Designing a minibinder against a GIY-YIG nuclease family protein

A lone phenylalanine sits among the leucines of a largely helical site on the target, a GIY-YIG nuclease family protein from Rhodobacterales. The binder is a 92-residue, three-helix minibinder. Every structure and outcome here is computed, and no binding has been measured.

Target sequence: MARVKESVAVMNGAPHLKLTKGRSAALVQACRIALETGRLEKRQKGTVGSLLELFEETASGHFVEPDPICFVYVHYRDSQPDVCKIGHARDLDKRLSRNTDMTEPLKRAAAWEFGSVKEAMKQEDMARSLFQPYGAGGTEWVLASAPTVVDHLVGLWGPPSGL

Starting binder: SEEEEREEAERVLEEIIEDLSYFLTLFSRFGKRKGFSAEDIEFVLEIATEEYKNYIVNDAYPEWSDERKEEAEEIIDEVYEEVLKFFRRRNR

Predicted starting complex, target first:
Amino acid sequence: MARVKESVAVMNGAPHLKLTKGRSAALVQACRIALETGRLEKRQKGTVGSLLELFEETASGHFVEPDPICFVYVHYRDSQPDVCKIGHARDLDKRLSRNTDMTEPLKRAAAWEFGSVKEAMKQEDMARSLFQPYGAGGTEWVLASAPTVVDHLVGLWGPPSGL
Amino acid sequence: SEEEEREEAERVLEEIIEDLSYFLTLFSRFGKRKGFSAEDIEFVLEIATEEYKNYIVNDAYPEWSDERKEEAEEIIDEVYEEVLKFFRRRNR
Repeated sequence: MARVKESVAVMNGAPHLKLTKGRSAALVQACRIALETGRLEKRQKGTVGSLLELFEETASGHFVEPDPICFVYVHYRDSQPDVCKIGHARDLDKRLSRNTDMTEPLKRAAAWEFGSVKEAMKQEDMARSLFQPYGAGGTEWVLASAPTVVDHLVGLWGPPSGL
Repeated sequence: SEEEEREEAERVLEEIIEDLSYFLTLFSRFGKRKGFSAEDIEFVLEIATEEYKNYIVNDAYPEWSDERKEEAEEIIDEVYEEVLKFFRRRNR
């Protein structure tokens, strides 16, 4: 139980999942058997078939790991309630802890999941453009409170991803 | 020796945990990106898990005792249930 929970949590927190030939072989065979059982509906066969094709490409050496999911986040400091930081990260907890050398640690107000680093960066740029920059050139900080920014982004992207 | 066999079986169980955790997590991410419904993804995760159990106990390690096979099946089910928890959390 404890080792299973740890392993699954590690995989779900990983910014990259590398699919390797040896790691995938037994699971590819399981997918082939599943397609043969007759227990799958048409849509389910489509899902398994798509994954099987992907894993078979890995066995041939042509698979490229798809871009990992990536988040756009809103971070803030209690001492500066009228500003917040809009950024992107593949690992939200690691990004939050990176600021341990600062006099005040950041807190996370919200985060949204996007399907790739490129998409998250695009959405990050768009989100920053909606607010006045706080500070000199190239800043990640905006002159708006975290609640204000989060309310706007909920309007655009829907509710934040699980915390 | 019996001790060597026990140690090898534990190593295999740890490999099963890692590989299945990786596979089911990757599958759920790709399924979501491919636009499959959460219900369909969950059902196929269940079927893939059941077929993996059959593979492990019937094809990969048919010589294992009934107790060891049952332990492997329980561990595989635990991985499946834990992956489902993460998947459902993300899709609420």

Swaps are always in the binder, and each mutant is built on and compared with the current lead, initially the starting design.

1. Binder Tyr22, in helix 1, has no dependable contacts, since the starting design cannot be placed on the target with confidence. Can I order Y22A without worrying about losing binding? Yes, binding is predicted to improve, and this becomes the current lead. Ala22 nestles against the target's Met11 and Leu19. A methyl group probably fits where the tyrosine ring kept the helix from settling.

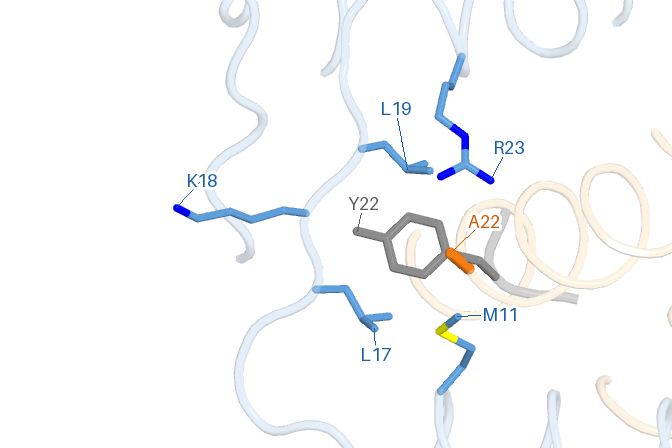
Y22A beside target Met11, Leu17 and Leu19, with the old side chain gray, the new one orange and target residues blue. Here and below, any dashes link polar atoms that lie close in one sampled model; the text counts only contacts that most of the models share.

2. In binder helix 1, Glu10 forms a salt bridge with target Arg3, and Phe27 rests on target Leu51. Would dropping E10V/F27Y from the panel mean missing a better binder? No, predicted binding declines sharply, and the lead stands. The mutant has no reliable placement. Losing the charge pair or pushing a hydroxyl against a greasy surface could each be responsible.

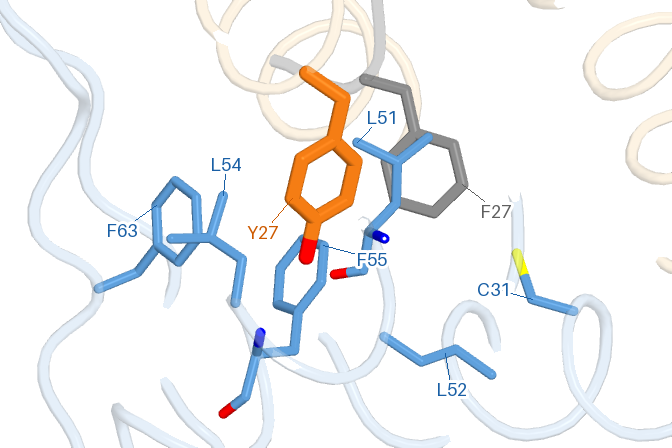
F27Y near target Leu51, Leu54 and Phe55, with the mutant overlaid on the earlier design's position.

3. Binder Phe27 still lies against target Leu51. Does the F27M mutant hold on to the target more tightly? Seemingly yes, by a large predicted margin, and it takes the lead. Met27 keeps that contact, and its flexible chain may fit better than a rigid ring. Elsewhere, binder Glu51 pairs with target Arg39 and binder Arg90 hydrogen-bonds to target Asn12, while binder Leu26, Arg29 and Phe30 lose contacts.

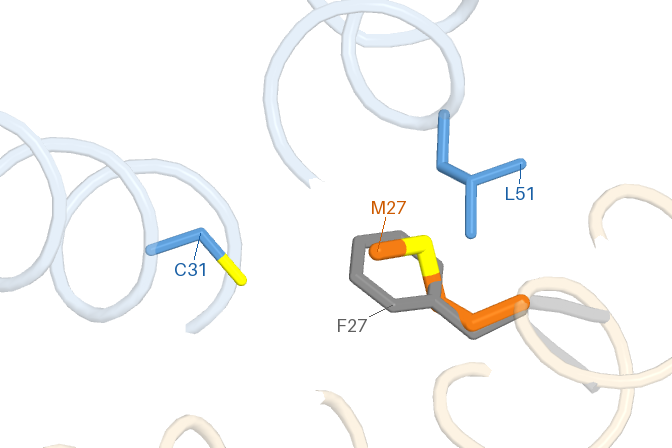
F27M with target Cys31 and Leu51, the old binder superimposed on the new arrangement.

4. In binder helix 2, Phe43 touches the target's Leu40 and Gln44, and Val44 its Thr47 and Val48. Does F43Q/V44M make the binder stick better? No, it makes predicted binding worse, so neither swap is kept. The binder shifts, with Gln43 hydrogen-bonding to target Arg43 and Met44 meeting target Thr47 and Leu51. The hydrogen bond may be poor compensation for the ring's packing, though the longer methionine could also be at fault.

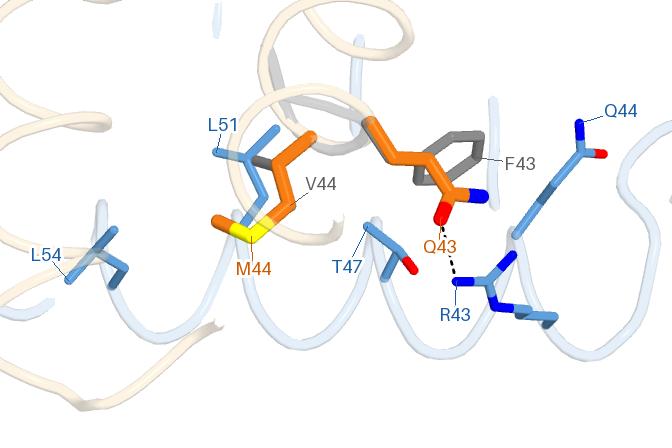
F43Q/V44M near target Arg43, Thr47 and Leu51, the old binder superimposed on the new arrangement.

5. Binder Phe30, in helix 1, contacts target Leu54, and Phe36, in the following loop, contacts target Thr47 and Ser50. Does F30A/F36I gain or lose affinity? It loses affinity in the prediction and is set aside. Ala30 still reaches target Leu54, while Ile36 touches target Thr47 and Leu51. Two smaller side chains probably bury less nonpolar surface, but their effects cannot be separated.

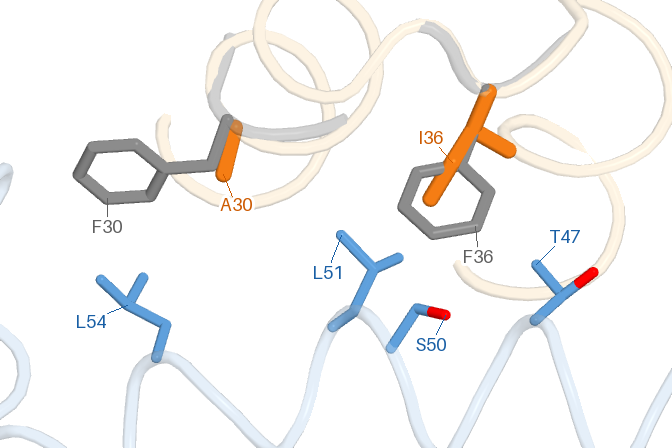
F30A/F36I with target Thr47, Leu51 and Leu54, the old binder superimposed on the new arrangement.

6. Binder Leu26, in helix 1, leans on target Leu17 and Phe55, while Arg90, in helix 3, hydrogen-bonds to target Asn12. If L26I/R90K were built, would it beat the current lead? Most likely yes: predicted binding improves, and both swaps carry forward. Ile26 keeps the same partners, and Lys90 only grazes target Asn12 and Ile69. These contacts do not explain the gain.

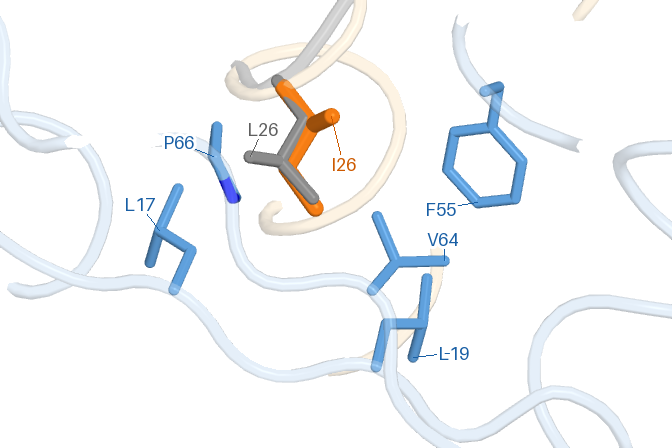
L26I among target Leu17, Leu19 and Phe55, the old binder superimposed on the new arrangement.

7. Binder Phe23, in helix 1, sits among the target's Leu19, Leu27, Cys31 and Phe55. Can I order F23W without risking binding? No, a large drop is predicted, and the lead is unchanged. Trp23 touches target Leu19, Ser24 and Leu27 but misses Cys31 and Phe55. Binder Ile26 and Phe30 also lose target Phe55, and binder Glu18 loses its salt bridge to target Arg23. The larger ring seems to fit poorly in these surroundings, unsettling its neighbors.

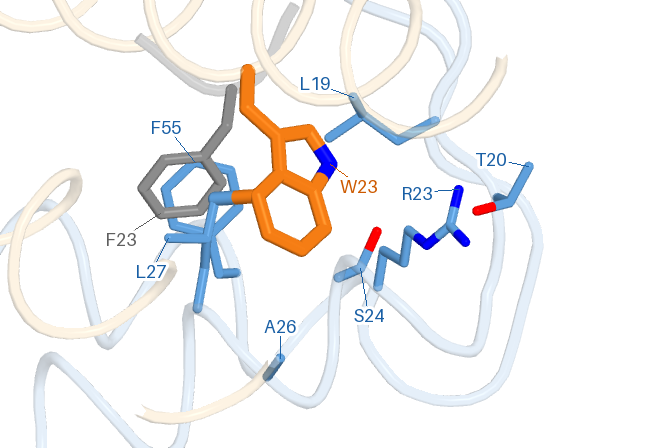
F23W near target Leu19, Ser24, Leu27 and Phe55.

8. Binder Phe30 now covers target Leu54 and Phe55, and Glu51, in helix 2, touches target Ala30. Would skipping F30M/E51V mean missing a better binder? No, it is predicted to bind far worse and is not kept. Met30 retains target Leu54 but trades Phe55 for Thr58, while Val51 meets target Ala30 and Ala34. Binder Phe43 and Tyr52 each lose a contact. Leaving the target's aromatic ring may be costly, or the branched valine may crowd helix 2.

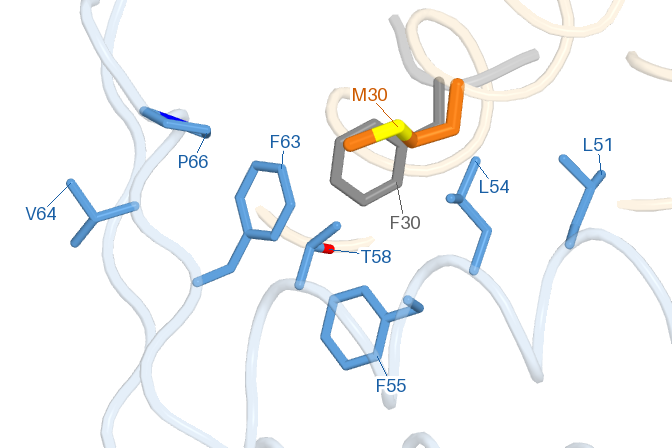
F30M beside target Leu54, Phe55 and Thr58.

9. Binder Ile26 lies on target Leu17 and Phe55, and binder Phe36 on target Thr47, Ser50 and Leu51. Does I26K/F36Y hold on more tightly? Seemingly not; its predicted grip loosens, and the lead stays. Both residues keep their partners and add hydrogen bonds, Lys26 to the backbone of target Leu17 and Tyr36 to target Ser50. Those bonds may not repay the cost of taking polar groups out of water.

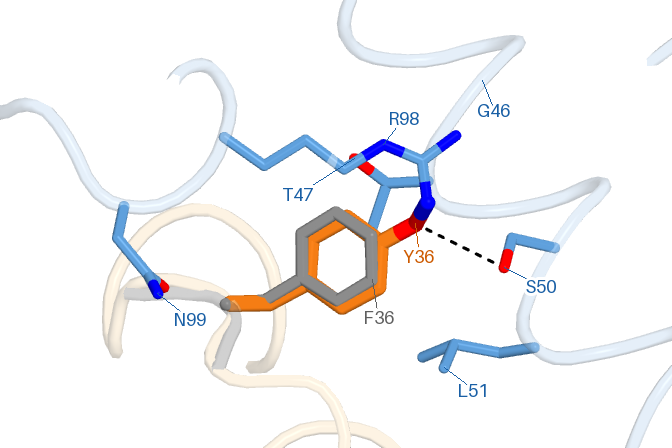
F36Y near target Thr47, Ser50 and Leu51, the old binder superimposed on the new arrangement.

10. Binder Leu20, in helix 1, brushes target Leu27; Tyr52, in helix 2, contacts target Ala26 and Leu27; and terminal Arg92 has no consistent partner. Does L20Y/Y52A/R92M make the binder stick better? No, predicted binding is much worse, and all three are discarded. No dependable complex emerges. Removing the ring at 52 or adding bulk at 20 could disturb the fit around target Leu27, but neither is isolated.

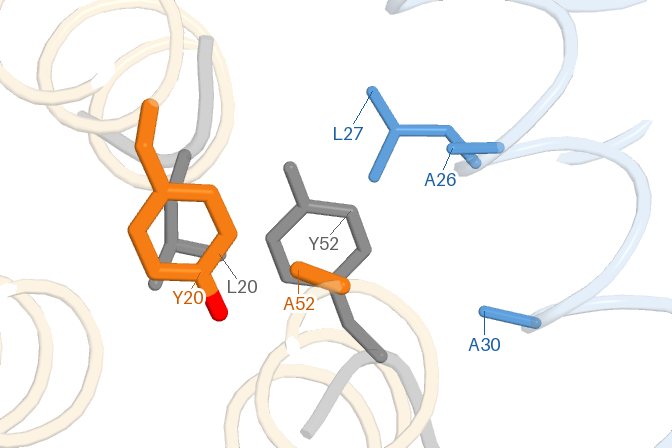
L20Y and Y52A with target Ala26, Leu27 and Ala30.

11. The binder's Phe30 contacts target Leu54 and Phe55, its Ile47 in helix 2 target Ala34, and its Glu51 target Ala30. Does F30L/I47F/E51A gain or lose affinity? It gains predicted affinity and becomes the current lead. Leu30 and Ala51 keep their predecessors' partners, while Phe47 spreads across target Cys31, Ala34, Leu35, Leu40 and Val48. Binder Tyr55 gains target Ala30 as binder Tyr52 loses target Ala26. Filling the hydrophobic patch at 47 is a plausible reason, although the three swaps share the credit.

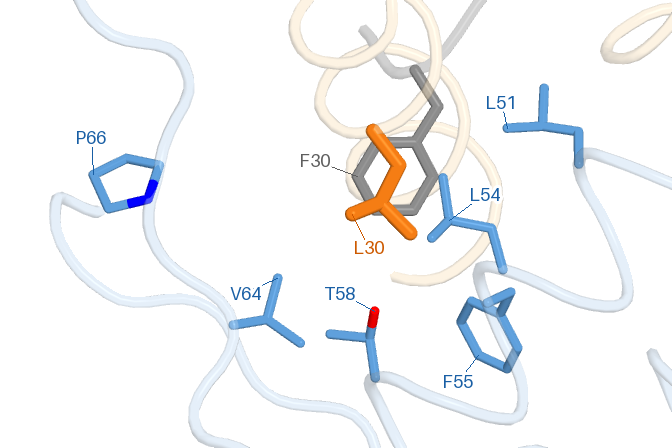
F30L beside target Leu51, Leu54 and Phe55.

12. Binder Ile26 now touches target Leu17, Phe55 and Val64, and Val79, in helix 3, touches target Val4. Would I26L/V79H beat the current lead? Probably not; it is predicted to fall far short and is dropped. The binder docks differently, with Leu26 against target Pro66 and His79 lacking a stable partner. Earlier leads tolerated leucine at 26, so suspicion leans toward the polar histidine replacing a nonpolar contact.

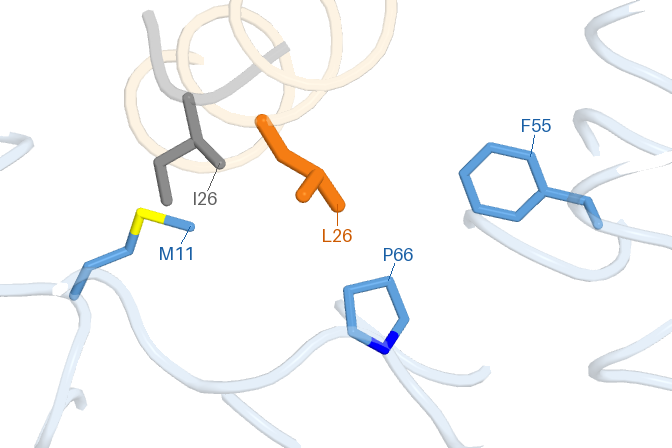
I26L with target Met11, Phe55 and Pro66, the old binder superimposed on the new arrangement.

13. Binder Ala51 faces target Ala30. Can I order A51R without worrying about losing binding? No, binding is predicted to drop, so alanine stays. Arg51 touches target Ala30 and Ala34, neither of which offers a countercharge. Binder Phe23, Phe47 and Tyr55 lose target Cys31, Leu35 and Ala30, respectively, suggesting that the long side chain props the helices apart.

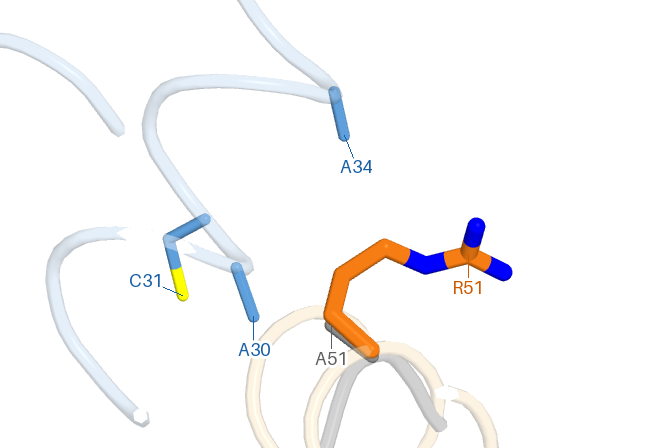
A51R against target Ala30, Cys31 and Ala34, the old binder superimposed on the new arrangement.

14. Binder Phe23 contacts target Leu19, Leu27, Cys31 and Phe55, and binder Phe36 contacts target Thr47 and Leu51. Would leaving out F23L/F36L mean missing a better binder? No, predicted binding declines, and both phenylalanines remain. Leu23 keeps target Leu27 and Phe55 but exchanges Leu19 and Cys31 for Arg23 and Ser24. Leu36 reaches only target Thr47, and binder Glu18 loses its salt bridge. Leucine may be too small at either position or both.

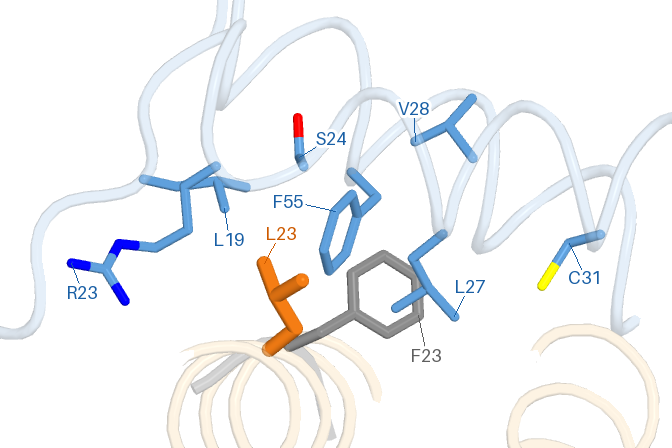
F23L among target Arg23, Ser24, Leu27 and Phe55.

15. Binder Ala48, in helix 2, scarcely reaches target Cys31, while Phe86, in helix 3, covers target Val8, Ala9 and Asn12. Does A48M/F86K hold on more tightly? Seemingly yes; its predicted grip strengthens, and it takes the lead. Met48 extends to target Cys31 and Leu52, whereas Lys86 keeps only target Asn12. Along helix 1, Ser21 gains a hydrogen bond to target Ser7, and Thr25 replaces Ser21 against target Met11. Methionine plausibly fills a nonpolar gap, though lysine may contribute too.

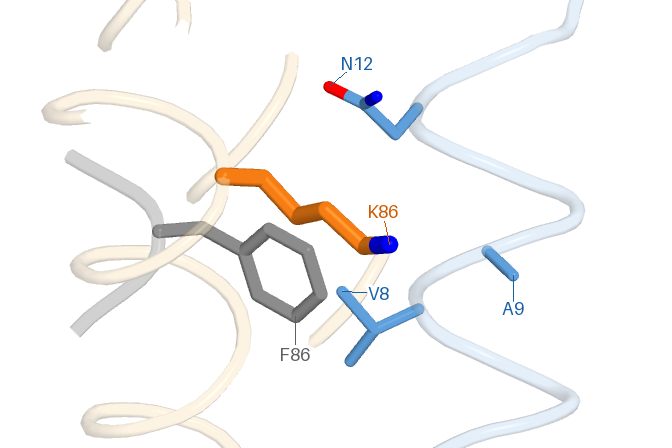
F86K near target Val8, Ala9 and Asn12.

16. Binder Asp19, in helix 1, lies against target Arg23 and forms a salt bridge with it. Does D19Y make the binder stick better? No, it makes predicted binding far worse, so aspartate stays. The mutant cannot be positioned with any certainty. This single swap removes the negative charge and adds a bulky ring, and either change could upset the fit beside the arginine.

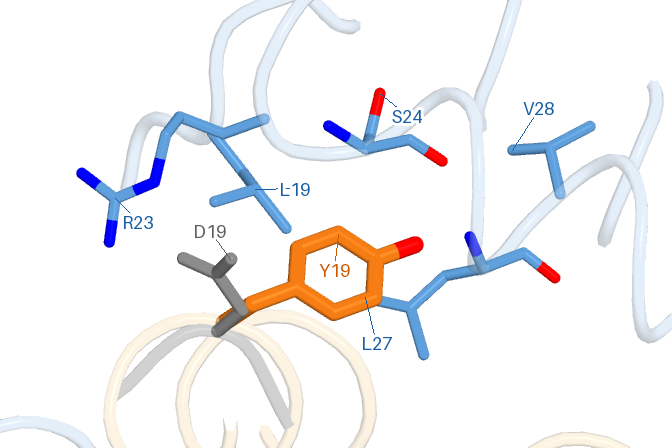
D19Y near target Leu19, Arg23 and Ser24, with the mutant overlaid on the earlier design's position.

17. Binder Phe23 sits among target Leu19, Leu27, Cys31 and Phe55, and binder Met48 meets target Cys31 and Leu52. Does F23W/M48A gain or lose affinity? It loses predicted affinity, leaving the lead in place. This time Trp23 keeps all the phenylalanine's partners and adds target Leu52, while Ala48 hardly touches target Cys31. Tryptophan seems to take over space the methionine vacates, but the larger ring and smaller neighbor apparently fit less well than the pair they replace.

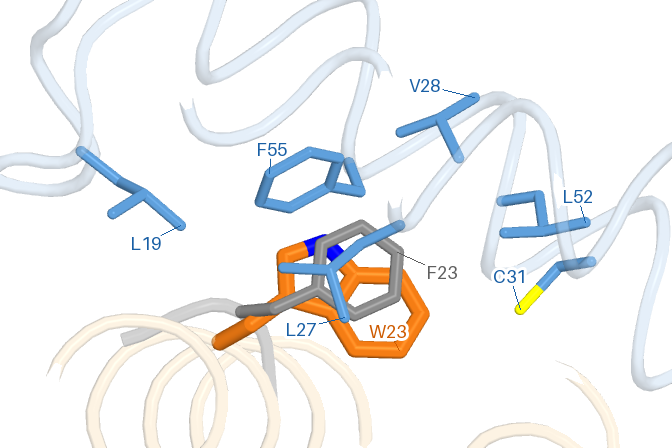
F23W among target Leu19, Leu27, Cys31, Leu52 and Phe55.

The best design overall is mutant 15, which carries Y22A/L26I/F27M/F30L/I47F/A48M/E51A/F86K/R90K. It is predicted to bind far better than the start, with a confidently modelled interface.

Final binder: SEEEEREEAERVLEEIIEDLSAFLTIMSRLGKRKGFSAEDIEFVLEFMTEAYKNYIVNDAYPEWSDERKEEAEEIIDEVYEEVLKKFRRKNR

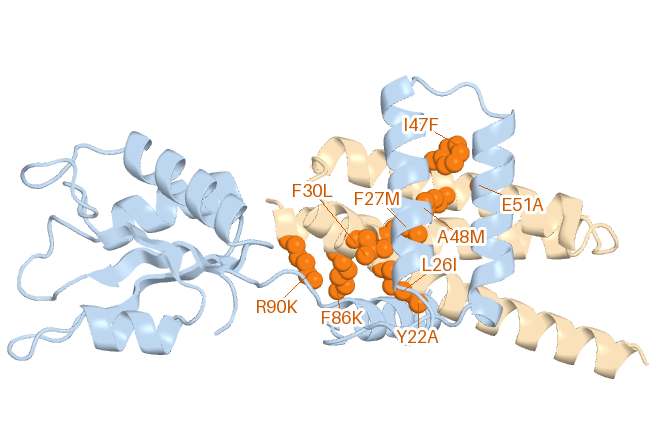
The whole final complex, with the target pale blue, the binder pale orange and side chains that differ from the start as orange spheres.

The predictions favor a closely fitted hydrophobic core. Binder Phe23, Ile26, Met27 and Leu30 surround target Phe55, while binder Phe47 and Met48 cover the patch formed by target Cys31, Ala34, Leu35 and Leu52. Binder Phe36, Phe43 and Val44 extend the packing around target Thr47 and Val48, with binder Tyr52 on target Leu27 and binder Val79 on target Val4. Binder positions 22 and 51 do best with alanine.

At the rim, the predictions favor acidic binder residues, Asp19 above all and Glu18 beside it, facing target Arg23. In the final model, binder Glu14 and Asp40 also pair with target Arg3 and Arg43, binder Arg29 hydrogen-bonds to the target backbone at Met11, Asn12 and Ala14, and the lysines at binder 86 and 90 meet target Asn12.

Single swaps argue against tyrosine at binder 19 or 22, tryptophan at 23 and arginine at 51. Combined swaps suggest, less firmly, avoiding smaller residues at 36 and 52, and avoiding polar groups on the nonpolar contact face even when they add a hydrogen bond.